A phenylalanine was the only aromatic residue in the helical patch of formimidoyltransferase-cyclodeaminase where this nanobody was modelled. The rest of the patch mixed small and branched hydrophobic side chains with polar and charged ones. Every structure and binding effect described here came from computation, and none was measured.

The target sequence: MKLPKNTPEERDSRTAALQEGLKQAVAVPLALAETVSPLWPALQELALCGNLACRSDLQVAAKALEMGVFGAYFNVLINLRDVTDDVFKDQIRQRVSSLLQEAKTQVALVLDSLETRQE

The starting nanobody: QVQLVESGGGSVQAGGSLRLSCAASGSTKGLLQMAWFRQAPGKGREGVAVISFSTFYADAVKGRFTISQDNAKNTLYLQMNSLKPEDTAMYYCAATERFFLGELSLLPENYDYWGQGTQVTVSS

In silico complex, binder last:
């Protein structure tokens, strides 16, 4: 690692590299939360049409996925703190909030579907 | 409500270069990733290059292709150098409001909006 020099070009390059690293730190938990979104239709299909002997497994899976999205949501917000690109921050904040709201809604649907069938 | 229109395709000899463009219009503020895909005759669509705040490339094009976009993020580019006959394909611009890393970003099922494509033909 070479010693930093205090030229404008070297400070600008170091600042850009720091910001890129901060955006990567945001990207990892966001990408994890994105992998959950396509699973909701499969869980709902299982809740409506699947083997009811697995009801508790589906209930636990739905809540575990919601917890995963919830954890990713907070990790994204923490890592956004020092990002200076306001357009990026606003886009990411909107997307991760949407993913959390989706998870809450989908969990409720899965659980309601399982209750309806159990009668 | 995003429309994508590709341009810049054509015919070149092996070793040549082309630059593809994709103009995006409509409700583009929610887009988080844009990408180039390609489809050779008789094959499925395969991811070529992806851009968000960083870039990702399929192995087959690393070092030869460069994805970029302008400051407004309304135009996506693909600079294709050292072209080979196996690069012959219909090239598609794609965009999504979702965010993926690595190999997941090259999967066509992860993209919401698609252009109509531009043909690239590389002759030996």
């Amino acid at each position: 690692m070479k010693l930093p020099k205090n030229t404008p070009e070297e400070r600008d390059s170091r600042t850009a590299a720091l910001q890129e690293g901060l955006k990567q730190a945001v990207a990892v938990p966001l990408a994890l939360a994105e992998t959950v979104s396509p699973l909701w239709p499969a869980l709902q299909e299982l809740a409506l049409c699947g083997n009811l002997a697995c009801r508790s497994d589906l209930q636990v899976a739905a809540k575990a996925l919601e917890m995963g999205v919830f954890g990713a949501y907070f990790n994204v917000l923490i890592n956004l703190r020092d990002v200076t690109d306001d357009v990026f921050k606003d886009q990411i904040r909107q997307r991760v909030s949407s993913l959390l709201q989706e998870a809450k809604t989908q969990v409720a649907l899965v659980l309601d579907s399982l209750e309806t069938r159990q009668e | 409500q995003v429309q994508l229109v590709e341009s810049g395709g054509g015919s070149v000899q092996a070793g040549g270069s082309l630059r593809l463009s994709c103009a995006a219009s409509g409700s583009t503020k929610g887009l988080l990733q844009m990408a180039w895909f390609r489809q050779a005759p008789g094959k499925g669509r395969e991811g070529v290059a992806v851009i968000s705040f960083s870039t990702f490339y399929a192995d087959a094009v690393k070092g030869r292709f460069t994805i970029s976009q302008d400051n407004a993020k309304n135009t996506l580019y693909l600079q294709m150098n050292s072209l080979k006959p196996e690069d012959t394909a219909m090239y598609y611009c794609a965009a999504t409001e979702r965010f993926f890393l690595g190999e997941l970003s090259l999967l066509p099922e992860n993209y919401d909006y698609w252009g109509q494509g531009t043909q690239v033909t590389v002759s030996s």

Numbering runs sequentially along each chain, with no antibody scheme. At the start, the binder's CDR2 placed Phe53 against that target phenylalanine, Phe88. CDR1 met the target's Gln91 and Arg95, while CDR3 lay along the helix from Ala27 to Glu34. Each round tested one swap on the best design so far, which I call the template.

## Round 1: position 54

The first swap was serine 54 to arginine in CDR2, where the serine only grazed the target's Glu20 and Gln24. According to the model, it likely enhanced binding. Arg54 hydrogen-bonded to Gln24, plausibly because it could reach farther than serine, and it joined the template.

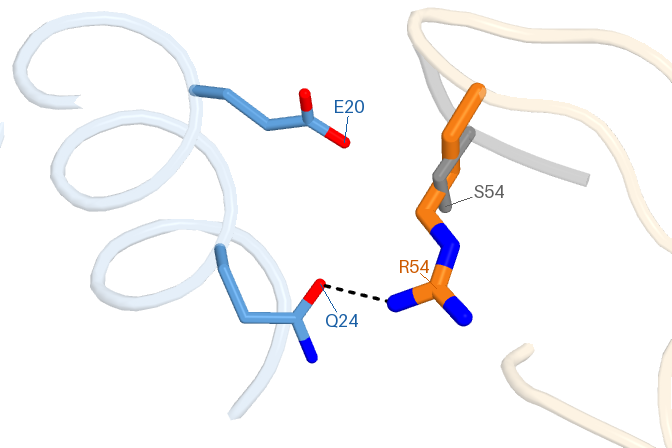
Serine 54 to arginine near Glu20 and Gln24, with the old side chain gray, the new one orange and target residues blue. Here and below, any dashes link polar atoms that lie close in one sampled model; a bond that most other predictions lack is treated as absent in the text.

## Round 2: position 100

Phenylalanine 100 to asparagine replaced a CDR3 ring that lightly brushed the target's Glu34. For this binder, the swap was predicted to be roughly neutral. Asn100 made no lasting contact with the target, which suggested that the ring had contributed little. The template kept Phe100.

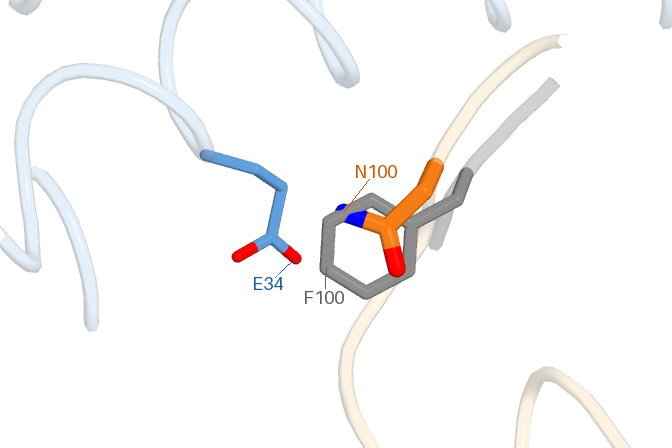
Phenylalanine 100 to asparagine, with the target's Glu34.

## Round 3: position 101

Leucine 101 to phenylalanine changed a CDR3 residue that rested on the target's Ala27, Val28 and Ala31. Carrying it, the binder was severely impaired in predicted binding relative to the template. The model could not place it with confidence. A rigid ring may have been a poor match for these small side chains, and Leu101 stayed.

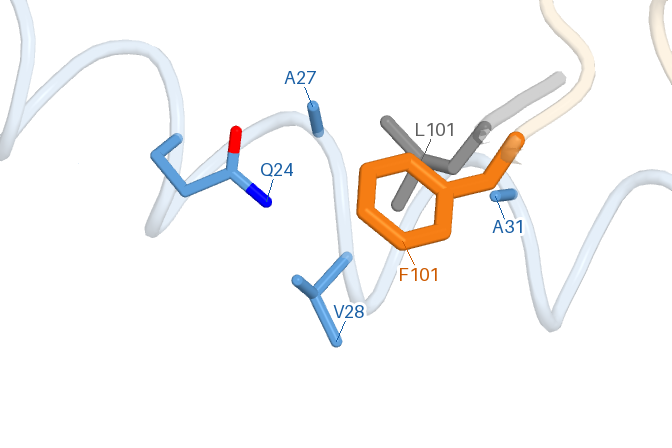
Leucine 101 to phenylalanine, with the target's Gln24, Ala27, Val28 and Ala31.

## Round 4: position 97

Glutamate 97 to aspartate shortened a CDR3 residue that had only marginal contact with the target's Glu34 and Arg95. Relative to the template, the variant was expected to bind worse. No reliable pose emerged, and such faint original contacts did not explain the loss. Glu97 was retained.

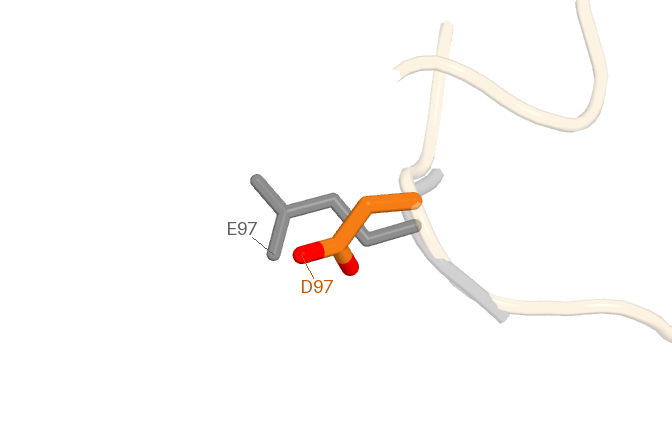
Glutamate 97 to aspartate, with no target residue near enough to draw.

## Round 5: position 101

Leucine 101 to histidine put a polar ring where leucine covered the target's Ala27, Val28 and Ala31. With this swap, predicted recognition of the target deteriorated sharply. The binder had no trustworthy placement. Since phenylalanine had fared similarly, ring shape seemed a likelier cause than polarity alone, and the template was unchanged.

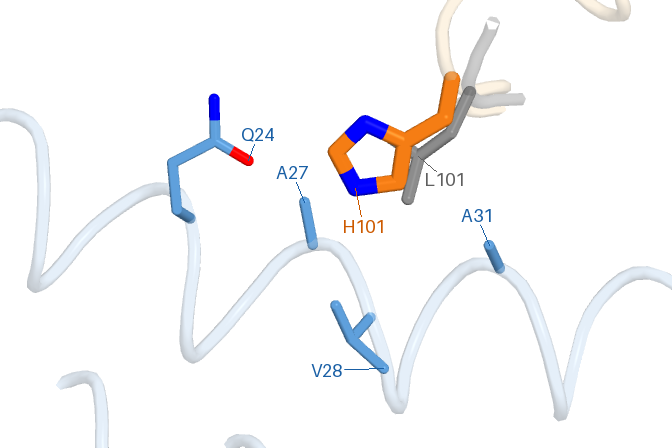
Leucine 101 to histidine, with the target's Gln24, Ala27, Val28 and Ala31.

## Round 6: position 99

Phenylalanine 99 to tyrosine added a hydroxyl to a CDR3 ring lying against the target's Ala27, Leu30 and Ala31. The backbone at this position also hydrogen-bonded to Glu34. From what the model said, the swap likely diminished binding by a wide margin. It gave no convincing complex, perhaps because the hydroxyl added length and polarity in a tight hydrophobic spot. The swap was dropped.

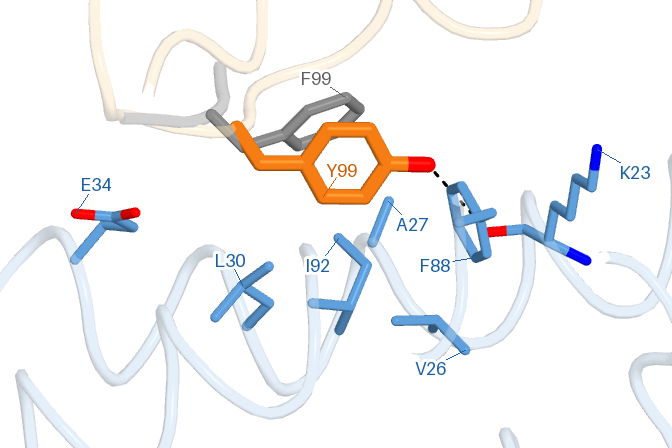
Phenylalanine 99 to tyrosine, with target residues including Ala27, Leu30, Glu34, Phe88 and Ile92.

## Round 7: position 98

Arginine 98 to lysine kept the positive charge on a CDR3 residue that leaned against the target's Glu34. In this binder, the swap was predicted to help binding. Lys98 leaned on the same glutamate, so the contacts offered no clear explanation, though its slimmer tip may have fitted more easily. It entered the template alongside Arg54.

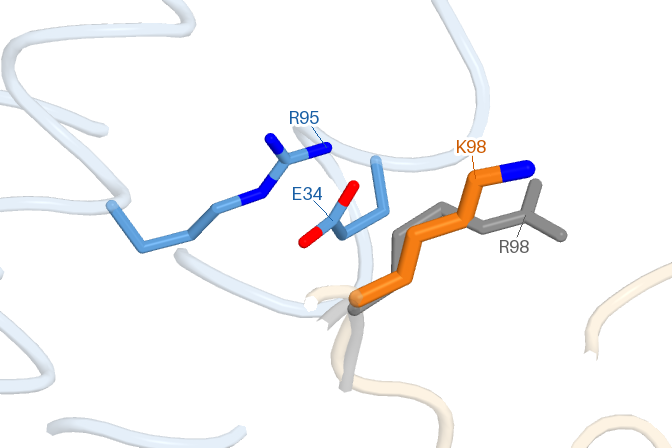
Arginine 98 to lysine, with the target's Glu34 and Arg95.

## Round 8: position 32

Leucine 32 to alanine trimmed a CDR1 side chain that sat against the target's Gln91 and Arg95. With alanine there, the binder's computed binding fell below the template's.

Ala32 scarcely reached Gln91, and the binder's Lys29 lost its backbone hydrogen bond to that residue. The binder's Phe99 also left the target's Ala27 and picked up Gln91 and Ile92. My reading is that it shifted toward the space the leucine had vacated without making up for it. Leu32 stayed.

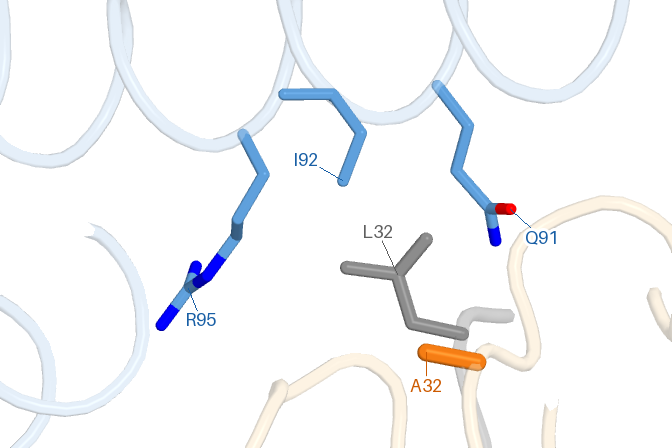
Leucine 32 to alanine, with the target's Gln91, Ile92 and Arg95.

## Round 9: position 101

Leucine 101 to histidine came up again, now with Lys98 present and the leucine still on the target's Ala27, Val28 and Ala31. Compared with the template, this version probably bound far worse. Once more the model found no dependable pose, so the nearby lysine had apparently not made the ring any easier to accommodate. Leucine was kept.

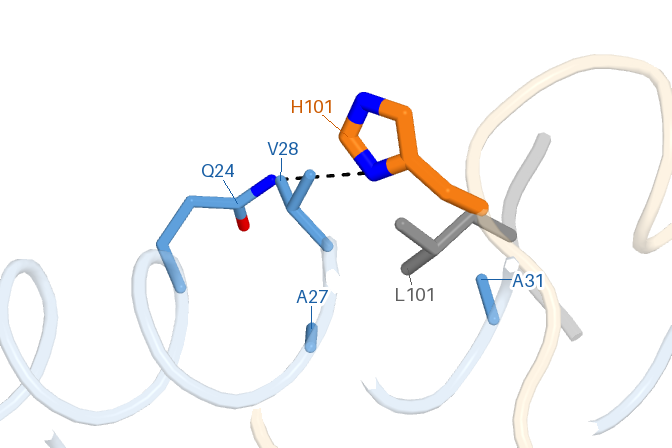
Leucine 101 to histidine in this round, with the target's Gln24, Ala27, Val28 and Ala31.

## Round 10: position 99

Phenylalanine 99 to methionine put a flexible chain in place of the ring that contacted the target's Ala27, Leu30 and Ala31. Once it was made, modelled recognition of the target improved.

Met99 kept Ala27, Leu30 and the backbone hydrogen bond to Glu34, but gave up Ala31. Elsewhere, the binder's Phe53 gained contact with the target's Glu20. A narrower hydrophobic residue may have let the nanobody settle better, which would also fit the result with the larger tyrosine. Met99 was carried forward.

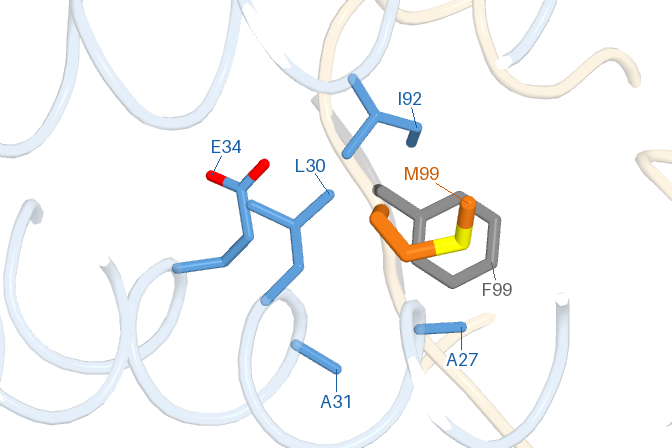
Phenylalanine 99 to methionine, with the target's Ala27, Leu30, Ala31, Glu34 and Ile92.

## Round 11: position 53

Phenylalanine 53 to leucine removed the CDR2 ring that spanned the target's Glu20, Lys23, Gln24, Ala27 and Phe88. The model indicated that this likely weakened binding greatly.

Leu53 reached only Lys23 and Phe88. Two interactions the template had acquired by then also disappeared: a salt bridge from the binder's Arg54 to Glu20, and a backbone hydrogen bond from its Leu31 to Gln91. The broad ring seemed to help seat both loops, and it was retained.

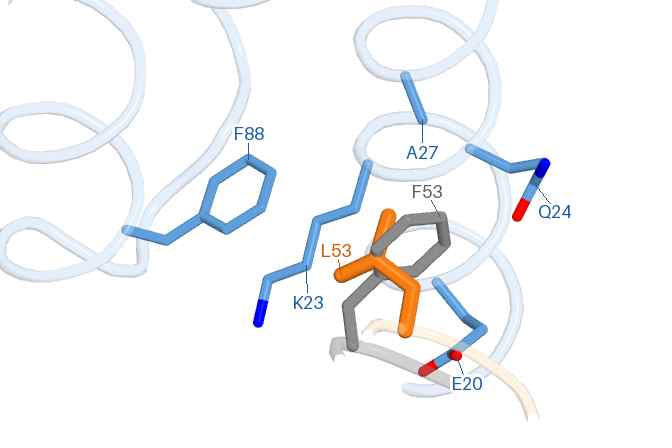
Phenylalanine 53 to leucine, with the target's Glu20, Lys23, Gln24, Ala27 and Phe88.

## Round 12: position 98

Lysine 98 to tyrosine exchanged the charged chain beside the target's Glu34 for a neutral ring. For this binder, the swap was computed to hinder binding badly. No credible pose resulted. Arginine and lysine both offered flexibility and a positive charge near that glutamate, and losing either property could have been responsible. Lys98 remained.

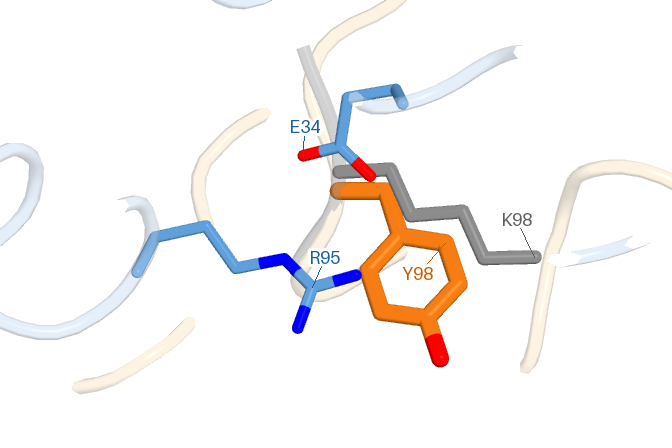
Lysine 98 to tyrosine, with the target's Glu34 and Arg95.

## Round 13: position 32

Leucine 32 to phenylalanine enlarged a residue that now touched the target's Ile92 as well as Gln91 and Arg95. Carrying the ring, the binder was predicted to be much poorer at binding than the template. Phe32 touched the same residues, so the contacts alone did not account for the drop. Taken with the alanine result, it suggested a space suited to leucine's size, and Leu32 stayed.

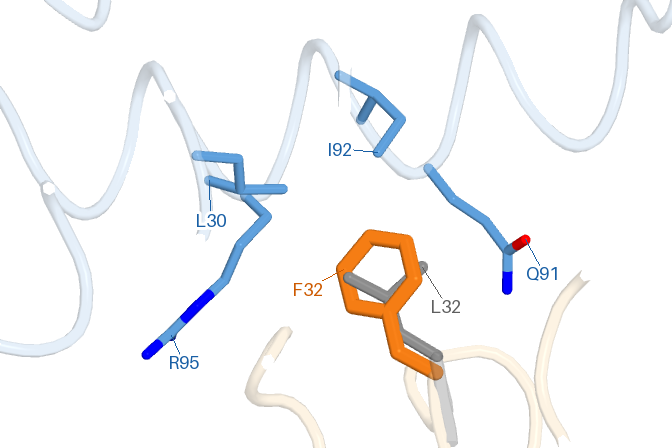
Leucine 32 to phenylalanine, with the target's Leu30, Gln91, Ile92 and Arg95.

## Round 14: position 100

Phenylalanine 100 to glutamate replaced a ring that rested against the target's Glu34 in this template. Relative to the template, the variant was expected to bind less well. Glu100 hardly touched Glu34. Because neutral asparagine had been tolerated earlier, repulsion between the acids was a more plausible cause than loss of the ring. The swap was discarded.

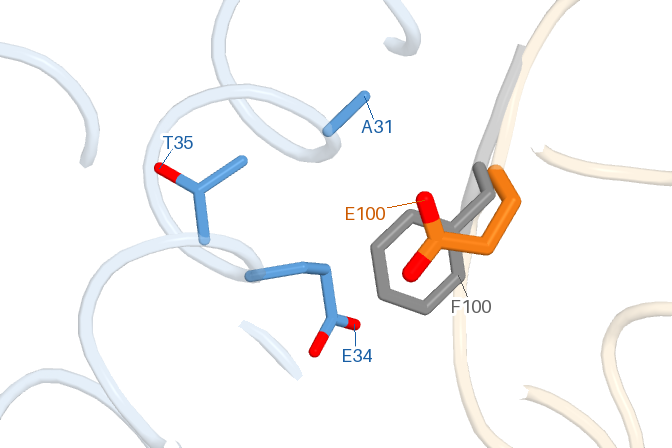
Phenylalanine 100 to glutamate, with the target's Ala31, Glu34 and Thr35.

## Round 15: position 53

Phenylalanine 53 to glutamate introduced an acid where the ring covered the target's Glu20, Lys23, Gln24, Ala27 and Phe88. With that change, predicted recognition deteriorated steeply. The model could not settle on a pose. As with leucine, the missing flat surface was the probable cause, and a charge near Glu20 may have added to it. Phe53 was kept.

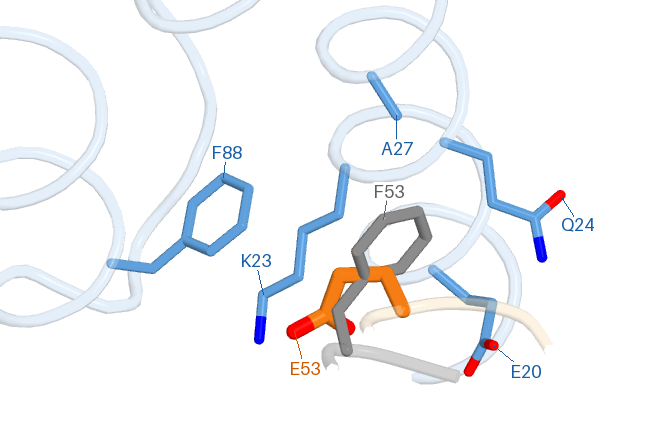
Phenylalanine 53 to glutamate, with the target's Glu20, Lys23, Gln24, Ala27 and Phe88.

## Round 16: position 31

Leucine 31 to valine altered a CDR1 residue whose backbone hydrogen-bonded to the target's Gln91. Going by the model, it likely had little effect on binding. Val31 made the same bond, as one might expect for a contact that did not use the side chain. The template retained Leu31.

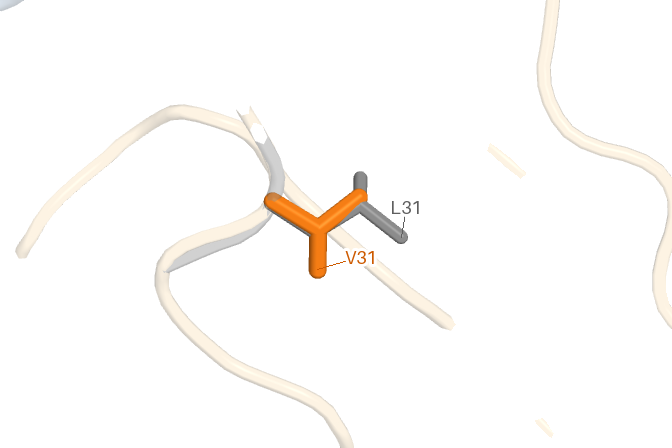
Leucine 31 to valine, with no target residue close enough to show.

## Round 17: position 101

Leucine 101 to glutamate brought a charge to the leucine's spot on the target's Ala27, Val28 and Ala31. For this binder, the swap was predicted to hinder binding.

Glu101 still lay against Val28 and hydrogen-bonded to its backbone and to Gln24, but it no longer covered the alanines. Its flexible chain apparently fitted where the rings had not, yet the new polar bonds did not seem to repay the lost hydrophobic packing. Leu101 stayed.

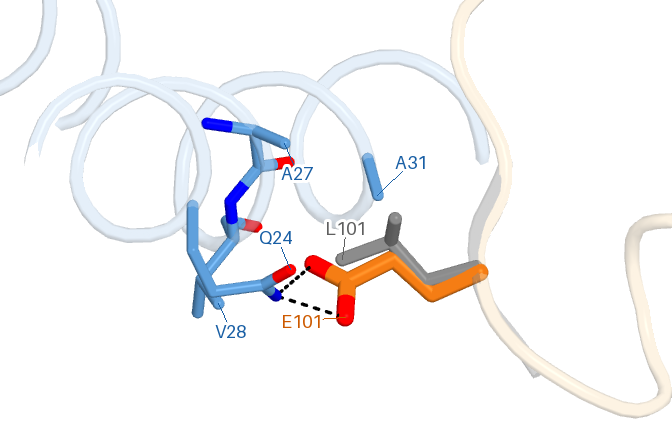
Leucine 101 to glutamate, with the target's Gln24, Ala27, Val28 and Ala31.

## Round 18: position 54

Arginine 54 to asparagine replaced the side chain that formed a salt bridge with the target's Glu20 and a hydrogen bond with Gln24. Carrying asparagine, the binder was essentially unchanged in predicted binding. Asn54 only skimmed both residues, so those bonds appeared dispensable in this template and may not have been the whole reason arginine beat serine. Arg54 remained.

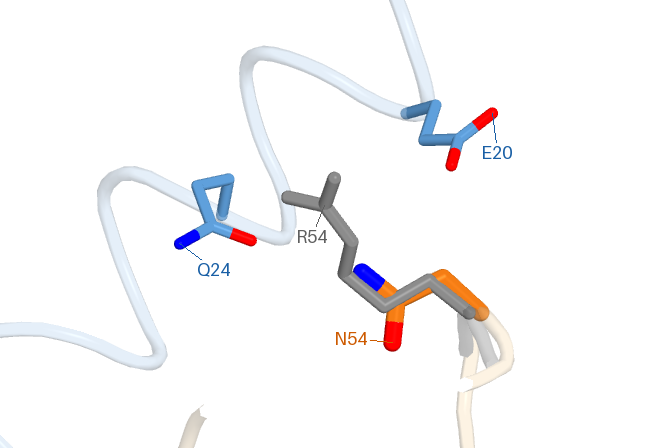
Arginine 54 to asparagine, with the target's Glu20 and Gln24.

## The resulting design

The best design combined serine 54 to arginine, arginine 98 to lysine and phenylalanine 99 to methionine. It was predicted to bind far better than the starting nanobody, with moderate confidence in the modelled interface.

Its sequence: QVQLVESGGGSVQAGGSLRLSCAASGSTKGLLQMAWFRQAPGKGREGVAVISFRTFYADAVKGRFTISQDNAKNTLYLQMNSLKPEDTAMYYCAATEKMFLGELSLLPENYDYWGQGTQVTVSS

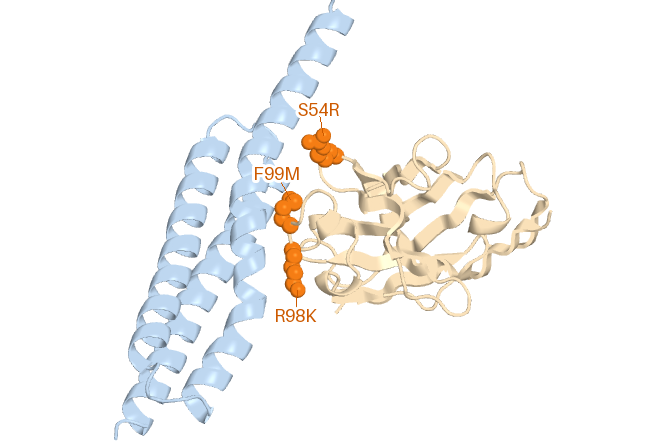
The whole final complex, with the target pale blue, the binder pale orange and side chains that differ from the start as orange spheres.

## What the predictions favored

The predictions favored closely fitted hydrophobic side chains at the main binder positions. Position 53 needed the broad ring of phenylalanine between the target's Glu20 and Phe88. Position 32 preferred leucine against Gln91, Ile92 and Arg95, and position 101 preferred leucine over Ala27, Val28 and Ala31. At position 99, flexible methionine suited the target's Ala27 and Leu30 best.

Around that core, the model favored lysine at binder position 98 beside the target's Glu34, and glutamate over aspartate at 97, whose backbone hydrogen-bonded to the target's Arg95 in the final complex. Binder residues 29 and 31 held the target's Gln91 through their backbones. There was some freedom, with valine tolerated at 31 and asparagine at 54 and 100.

The swaps to avoid, by these predictions, were rings at binder positions 32, 98 and 101, tyrosine at 99, smaller side chains at 32 and 53, and glutamate at 53, 100 or 101.